# Side-chain swaps in a nanobody against a DUF1573 protein

Our target was a DUF1573 domain-containing protein from Chryseobacterium sp.

Target sequence: MEAPAAATQEEMVKEAQSNPLTTLALSESNFEFGKVKKGEHVQHVYEVTNTGKNPLIISQVKPGCGCTVPDYTHEPILPGQKGSITLKFDSSNFDGLVNKQAEVYANVEKAPIVITFSADVQPK

Starting nanobody, numbered sequentially along the chain: QVQLVETGGGLVQPGGSLRLSCAASGFTFSKHNFGWARQVPGKGLEWVSYIASSGTAAYQDSVKGRFTISRDNAKSTVYLQMNSLKPEDTAVYYCATYLSSGYDDDDDISWGQGTQVTVSS

Predicted complex (target, then binder):
């Protein structure tokens, strides 16, 4: 029995928008780690607020590279409540300035929502 | 025909408990998310609790620790266990689900008829 094929962006958007739409606000859409020693694992938590009238469901967070490991609130987020998206960056294979992103799939009109971070990876 | 039927409401003293049930029919229960919303007289409808098809659940802050939503896919039923009830919990409670039509998200919410919960000495 084979593992299921990875979902396309179109499938991820369709699944996310299969719930009644709501709106969200992020504490920020970009975060700067600044100087990071090569080999360090750093992370940042983006706060998400449900600003609409229906439950907010984050169905998936898709990073742009394997260097980034996401996590996020899997429970529904009711109107006025908050959830989080965590991006953990592994700097082991980078040198100097990096910019990375992740796509957030949720029941909002402009899915996916892009969040980003930057770092300046320094020699050990 | 899609139906959501709530039962289990009634009159209860402060500190008491009630268990609401929502029997669903006319669609594939296990693939849908369900919620309980309430309407206090003279106020708008507010979501009290929501449970995803995965079984993950959310609660309004005012009911956390007192209310528990659950689902039984075999019985096509959603429950709301309400403990430590307070007079401010008095409302009509509605079961709801989202049934996709592919066109208009807000119009795709199906509601039950509601069940009255009254918390009074």

All structures and binding outcomes here are computed predictions, with no affinity measurements behind them.

## 1. N33H

Let's begin in the binder's CDR1, where N33 made a hydrogen bond to the target's N19. The swap N33H was predicted to impair binding, and severely. The mutant had no reliable pose, so we had no new contacts to inspect. Histidine can form hydrogen bonds too, but its bulkier ring may not have fitted these particular surroundings. The starting design remained the running best.

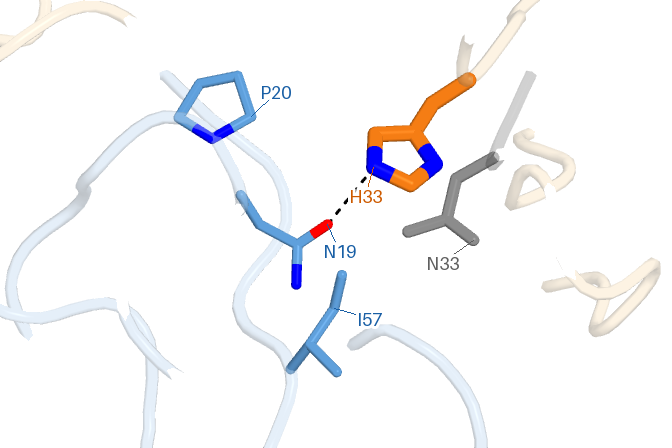
N33H near the target's N19, P20 and I57, with the old side chain gray, the new one orange and target residues blue. The close-ups each come from a single predicted structure, whose polar contacts are dashed; the description keeps to bonds found in a majority of the models.

## 2. I109Y

Over in CDR3, the binder's I109 rested against the target's P20. I109Y yielded a binder predicted to grip the target more firmly than the running best. The tyrosine kept the P20 contact and also reached the target's N54. Aromatic rings often pack well against proline, and the longer side chain plausibly bridged these target loops. This mutant became the running best.

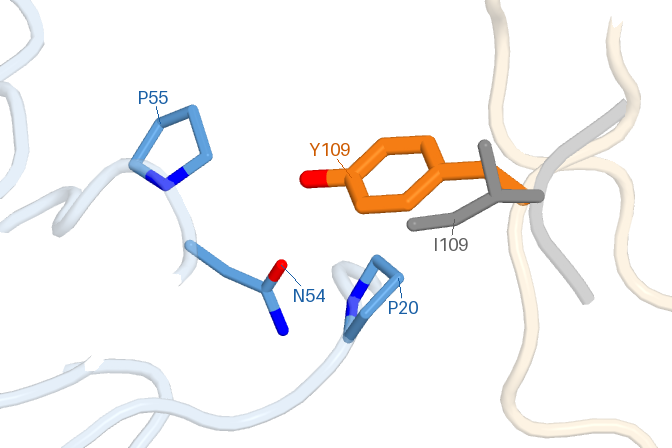
I109Y with the target's P20, N54 and P55.

## 3. D108F

Next door, the binder's D108 only grazed the target's P20. With D108F, predicted affinity fell sharply, and no convincing complex emerged. So faint a contact doesn't explain the loss. Perhaps the aspartate helped shape CDR3, or perhaps an oily ring sat badly there. We kept D108.

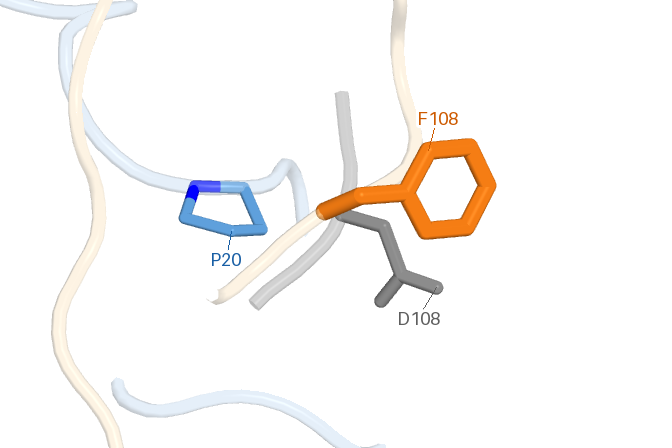
D108F beside the target's P20.

## 4. Y50W

Now to CDR2, where the binder's Y50 lay against the target's P55 and P76. Y50W did great harm to predicted binding. The mutant could not be placed on the target with confidence. Tryptophan is still aromatic, but it is wider and lacks the hydroxyl, so the site may have depended on tyrosine's particular shape. Y50 stayed.

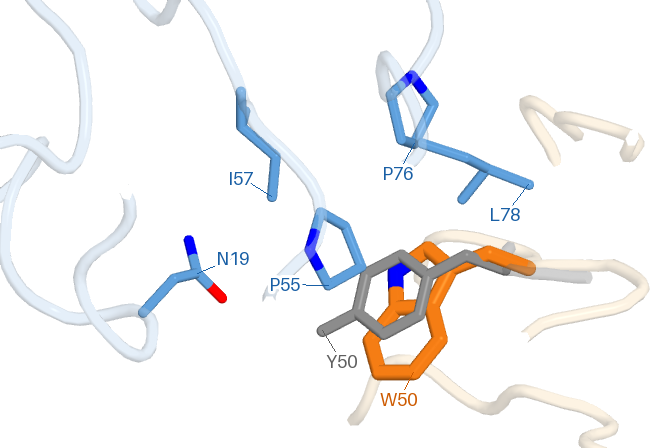
Y50W among the target's N19, P55, I57, P76 and L78.

## 5. Y109M

Back in CDR3, the binder's Y109 touched the target's P20 and N54. Y109M gave a binder expected to hold the target less firmly than the running best. Methionine kept P20 but lost N54, leaving the same contact that isoleucine had made. That suggests greasiness alone was not enough, and that the ring's reach mattered. We kept the tyrosine.

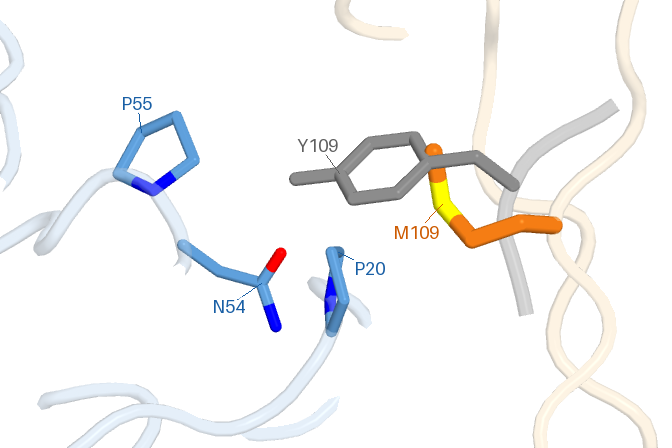
Y109M with the target's P20, N54 and P55.

## 6. Y98N

Also in CDR3, the binder's Y98 lay across the target's S18, N19 and P20. When the binder carried Y98N, its predicted affinity rose greatly. The asparagine concentrated on N19, both packing against it and hydrogen bonding to it. Elsewhere, the binder's Y50 gained contact with the target's I57, and the binder's T56 bonded to the backbone of the target's H74.

Why would a smaller residue help? Amides can pair as donor and acceptor, and removing the ring may have let the whole interface settle. This became the running best.

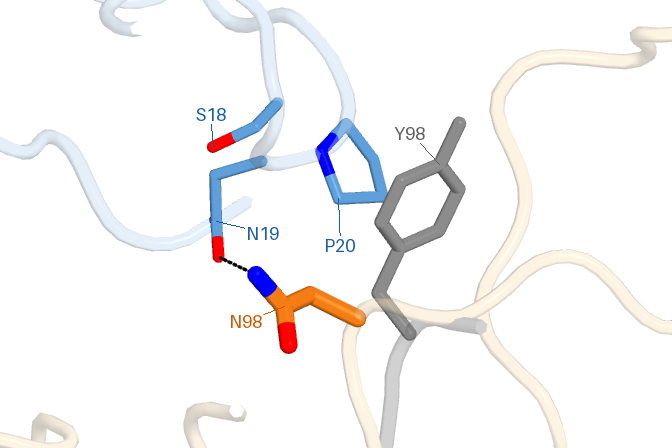
Y98N with the target's S18, N19 and P20.

## 7. N33H

Here the swap N33H was made with N98 and Y109 in place. The binder's N33 was still hydrogen bonded to the target's N19. This time the swap made little difference to modelled binding.

The histidine packed against the target's N19 and I57 without the old hydrogen bond. Meanwhile, the binder's Y50 lost I57, and its N98 lost the bond to N19. Gains and losses may have cancelled, and the contrast with the first mutant shows how much a swap can depend on its background. The running best kept N33.

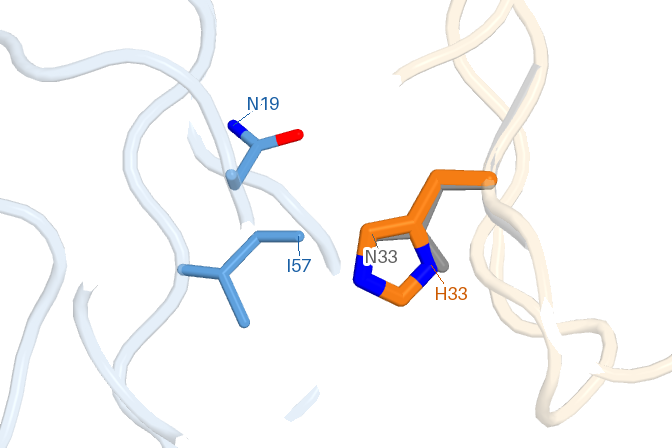
N33H with the target's N19 and I57.

## 8. N98W+Y109I

This mutant changed CDR3 in two places. In the running best, N98 and Y109 both hydrogen bonded to the target's N19, with N98 also packing on it and Y109 touching the target's P20 and N54. N98W+Y109I produced a binder with a far weaker predicted grip and no trustworthy pose.

Putting bulk back at 98 while shortening 109 plausibly undid both earlier gains, though we can't apportion the damage. Neither swap was carried forward.

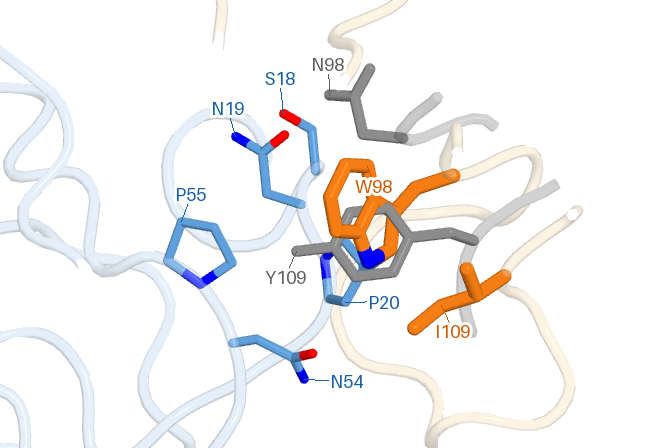
N98W+Y109I with the target's S18, N19, P20, N54 and P55.

## 9. Y50V+Y109H

Next came a pair of the binder's tyrosines, both hydrogen bonded to the target's N19. Y50 also packed against the target's N19, P55, I57 and P76, and Y109 against P20 and N54. With Y50V+Y109H, computed affinity dropped steeply.

No dependable binding arrangement was found. Valine has neither ring nor hydroxyl, and histidine is shorter than tyrosine, so either swap could have been responsible. Both tyrosines stayed.

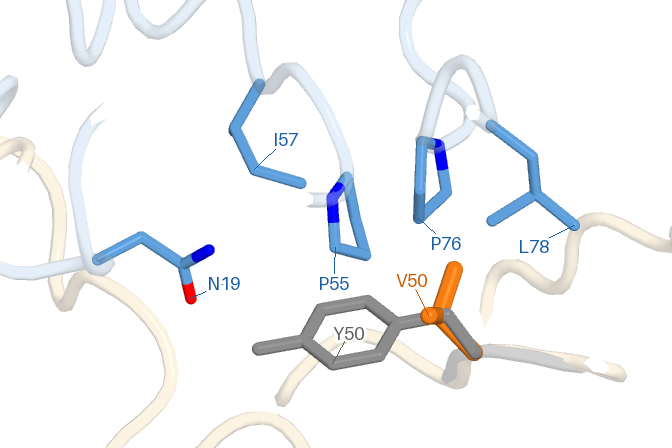
Y50V near the target's N19, P55, I57, P76 and L78, with the mutant laid onto the earlier design's pose.

## 10. A52L+T56L

In CDR2, the binder's A52 just brushed the target's P76. The binder's T56 touched the target's E75 and bonded to the backbone of H74. A52L+T56L was predicted to improve binding.

L52 packed against the target's I57 and P76, while the binder's Y50 gave up I57. L56 lost the hydrogen bond but lay against H74 and E75. Leucine suits isoleucine and proline, and it can also cover the carbon-rich parts of polar side chains. The added packing likely outweighed the lost bond, although neither swap can take the credit alone. The pair entered the running best.

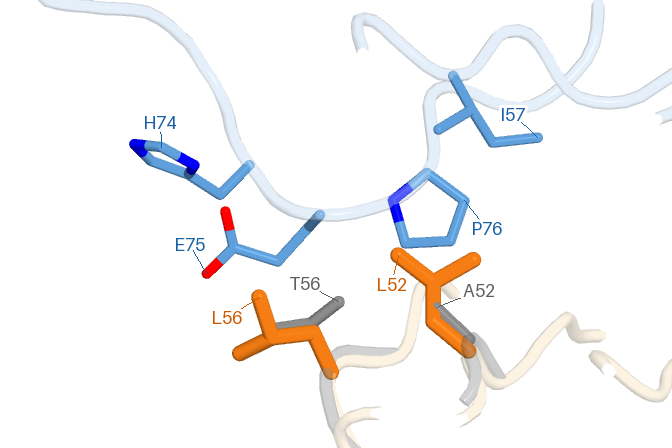
A52L+T56L with the target's I57, H74, E75 and P76.

## 11. N98L

We return to the binder's N98, which packed against the target's N19 and hydrogen bonded to it. N98L yielded a binder modelled as gripping less firmly than the running best. Leucine touched the target's N19 and P20 but made no hydrogen bond. Because leucine is roughly asparagine's size, this points to the amide itself as valuable. N98 was retained.

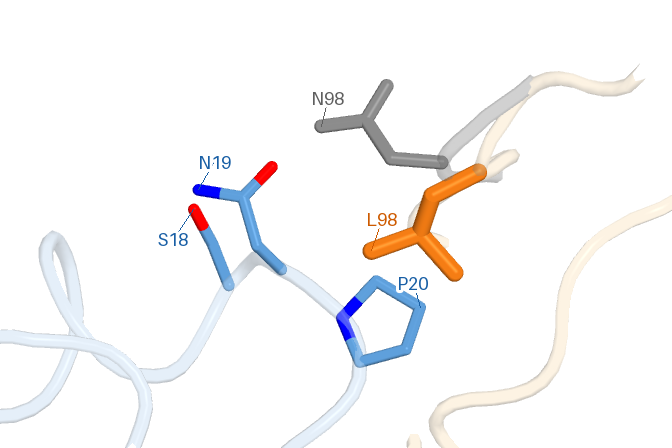
N98L with the target's S18, N19 and P20.

## 12. N33T

The binder's N33 also bonded to the target's N19, from CDR1. Once the binder carried N33T, its expected affinity fell a long way. Threonine scarcely reached N19. It is polar, but probably too short to keep the bond or to offer the substitute packing that histidine had supplied in the seventh mutant. We kept N33.

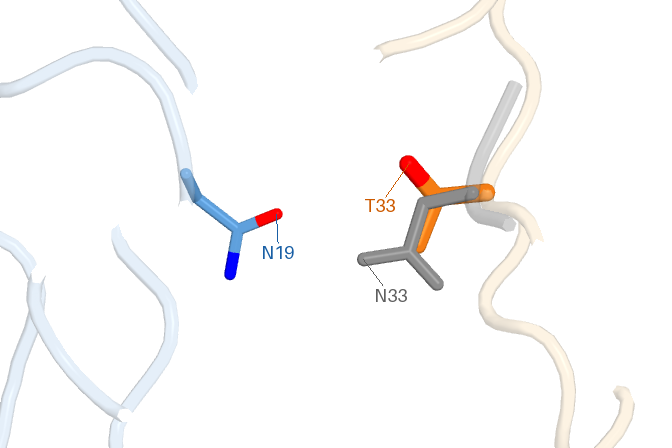
N33T beside the target's N19.

## 13. Y59L

At the end of CDR2, the binder's Y59 used its backbone to hydrogen bond to the target's Q81. Y59L left predicted binding about where it was. Leucine made the same bond, which makes sense, since a backbone contact need not depend on the side chain. The running best kept Y59.

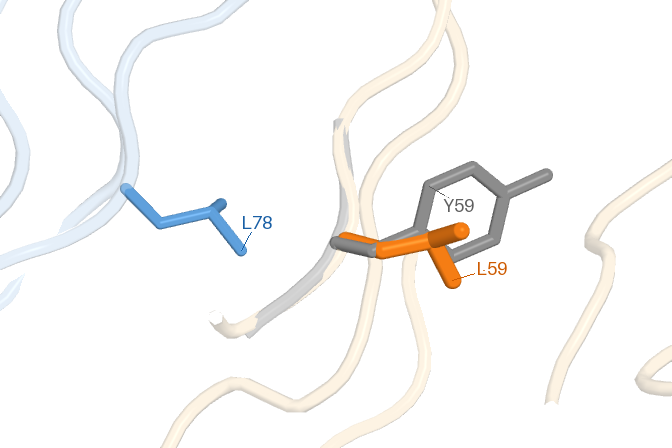
Y59L near the target's L78.

## 14. L52D+N98Y

The binder's L52 sat against the target's I57 and P76, while its N98 touched and bonded to the target's N19. L52D+N98Y gave a binder predicted to hold on far less firmly than the running best.

D52 made only glancing contact with the target's H74 and P76. Y98 spread over the target's S18, N19 and P20 again, without the hydrogen bond. We had already seen tyrosine do worse than asparagine here, and a charge beside a nonpolar patch may have added to the cost. Both swaps were dropped.

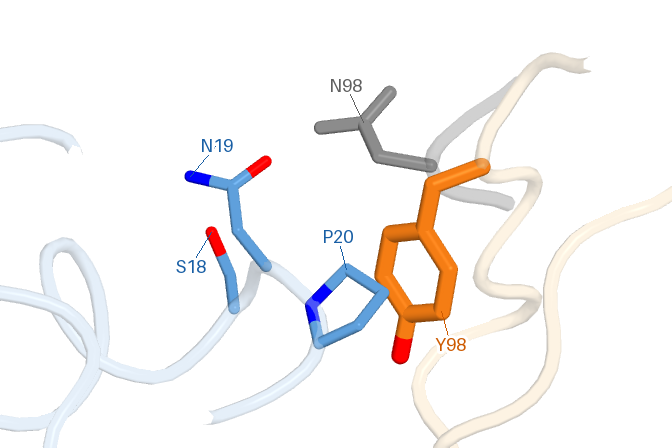
N98Y with the target's S18, N19 and P20.

## 15. N98I

Consider another swap of the binder's N98, still bonded to and resting on the target's N19. With N98I, predicted affinity declined. Like leucine, isoleucine touched the target's N19 and P20 and offered no hydrogen bond. Again, nonpolar packing seemed unable to replace the amide, and N98 stayed.

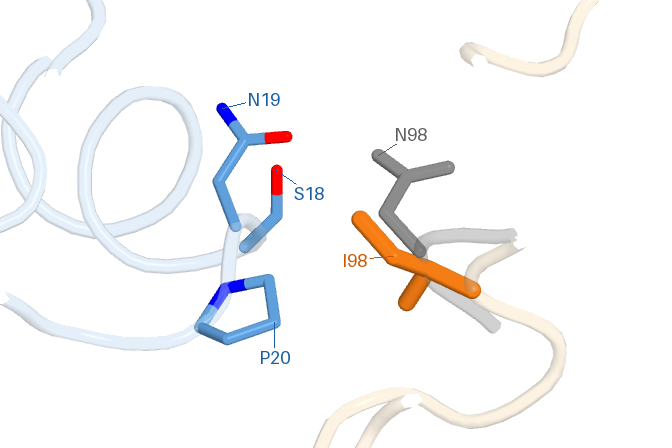
N98I with the target's S18, N19 and P20.

## 16. Y50D+D107L

In the running best, Y50 bonded to the target's N19 and packed against P55 and P76. The binder's D107, in CDR3, touched the target's P20 and L21 and bonded to the backbone of L21. Y50D+D107L was expected to weaken binding drastically.

The mutant had no credible pose. One swap put a charge where a ring had met prolines, and the other removed a side chain able to accept hydrogen bonds. Either could have mattered, and neither was kept.

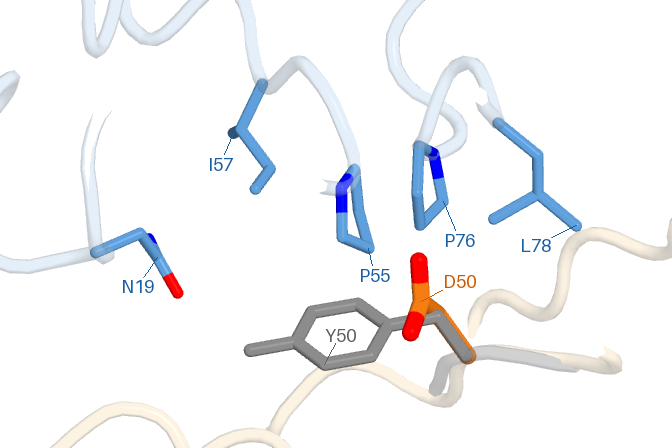
Y50D near the target's N19, P55, I57, P76 and L78, with the mutant laid onto the earlier design's pose.

## What this target wants from a binder

The best design overall came from the tenth mutant and carried A52L+T56L+Y98N+I109Y. It had a confidently modelled interface and was predicted to bind far better than the start.

Final sequence: QVQLVETGGGLVQPGGSLRLSCAASGFTFSKHNFGWARQVPGKGLEWVSYILSSGLAAYQDSVKGRFTISRDNAKSTVYLQMNSLKPEDTAVYYCATNLSSGYDDDDDYSWGQGTQVTVSS

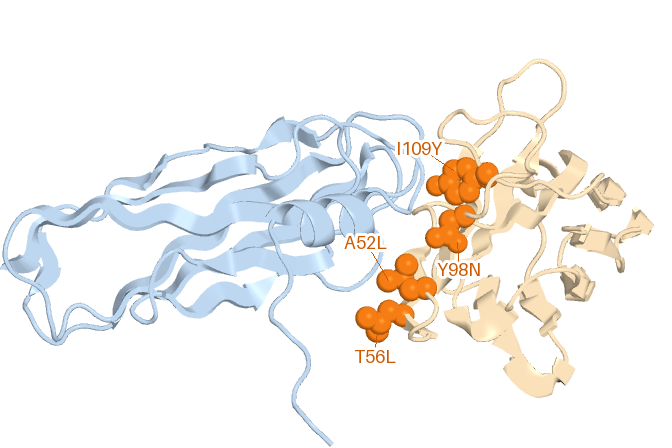
The final complex, with the target pale blue, the binder pale orange and the side chains that differ from the start as orange spheres.

So what should we take away? Around the target's N19, the predictions favored hydrogen-bonding partners: the binder's N33, Y50 and N98. Position 98 did best with a compact amide, ahead of tyrosine, leucine or isoleucine. Position 33 tolerated histidine in only one background and fared badly with threonine.

Against the target's prolines, the predictions favored tyrosine at binder position 50, meeting P55 and P76, and at 109, spanning P20 and N54. Every mutant that replaced either tyrosine lost ground, though several carried a second swap. Leucines at 52 and 56 were favored as a pair, covering the target's I57 and H74 to P76.

The rest of the modelled interface was less explored. The binder's W47 bonded to the target's K53 backbone and touched P55 and P79, its A58 met P76 and L78, and its D61 bonded to Q81. None of these was varied. The binder's D107, which held the target's P20 and L21, was changed only in a pair, while position 59 worked through its backbone and accepted leucine.

Finally, the predictions argued against tryptophan at binder position 50, phenylalanine at 108 and, less certainly, aspartate at 50 or 52. They favored polar partners around the target's N19 and well-fitted packing on the loops nearby.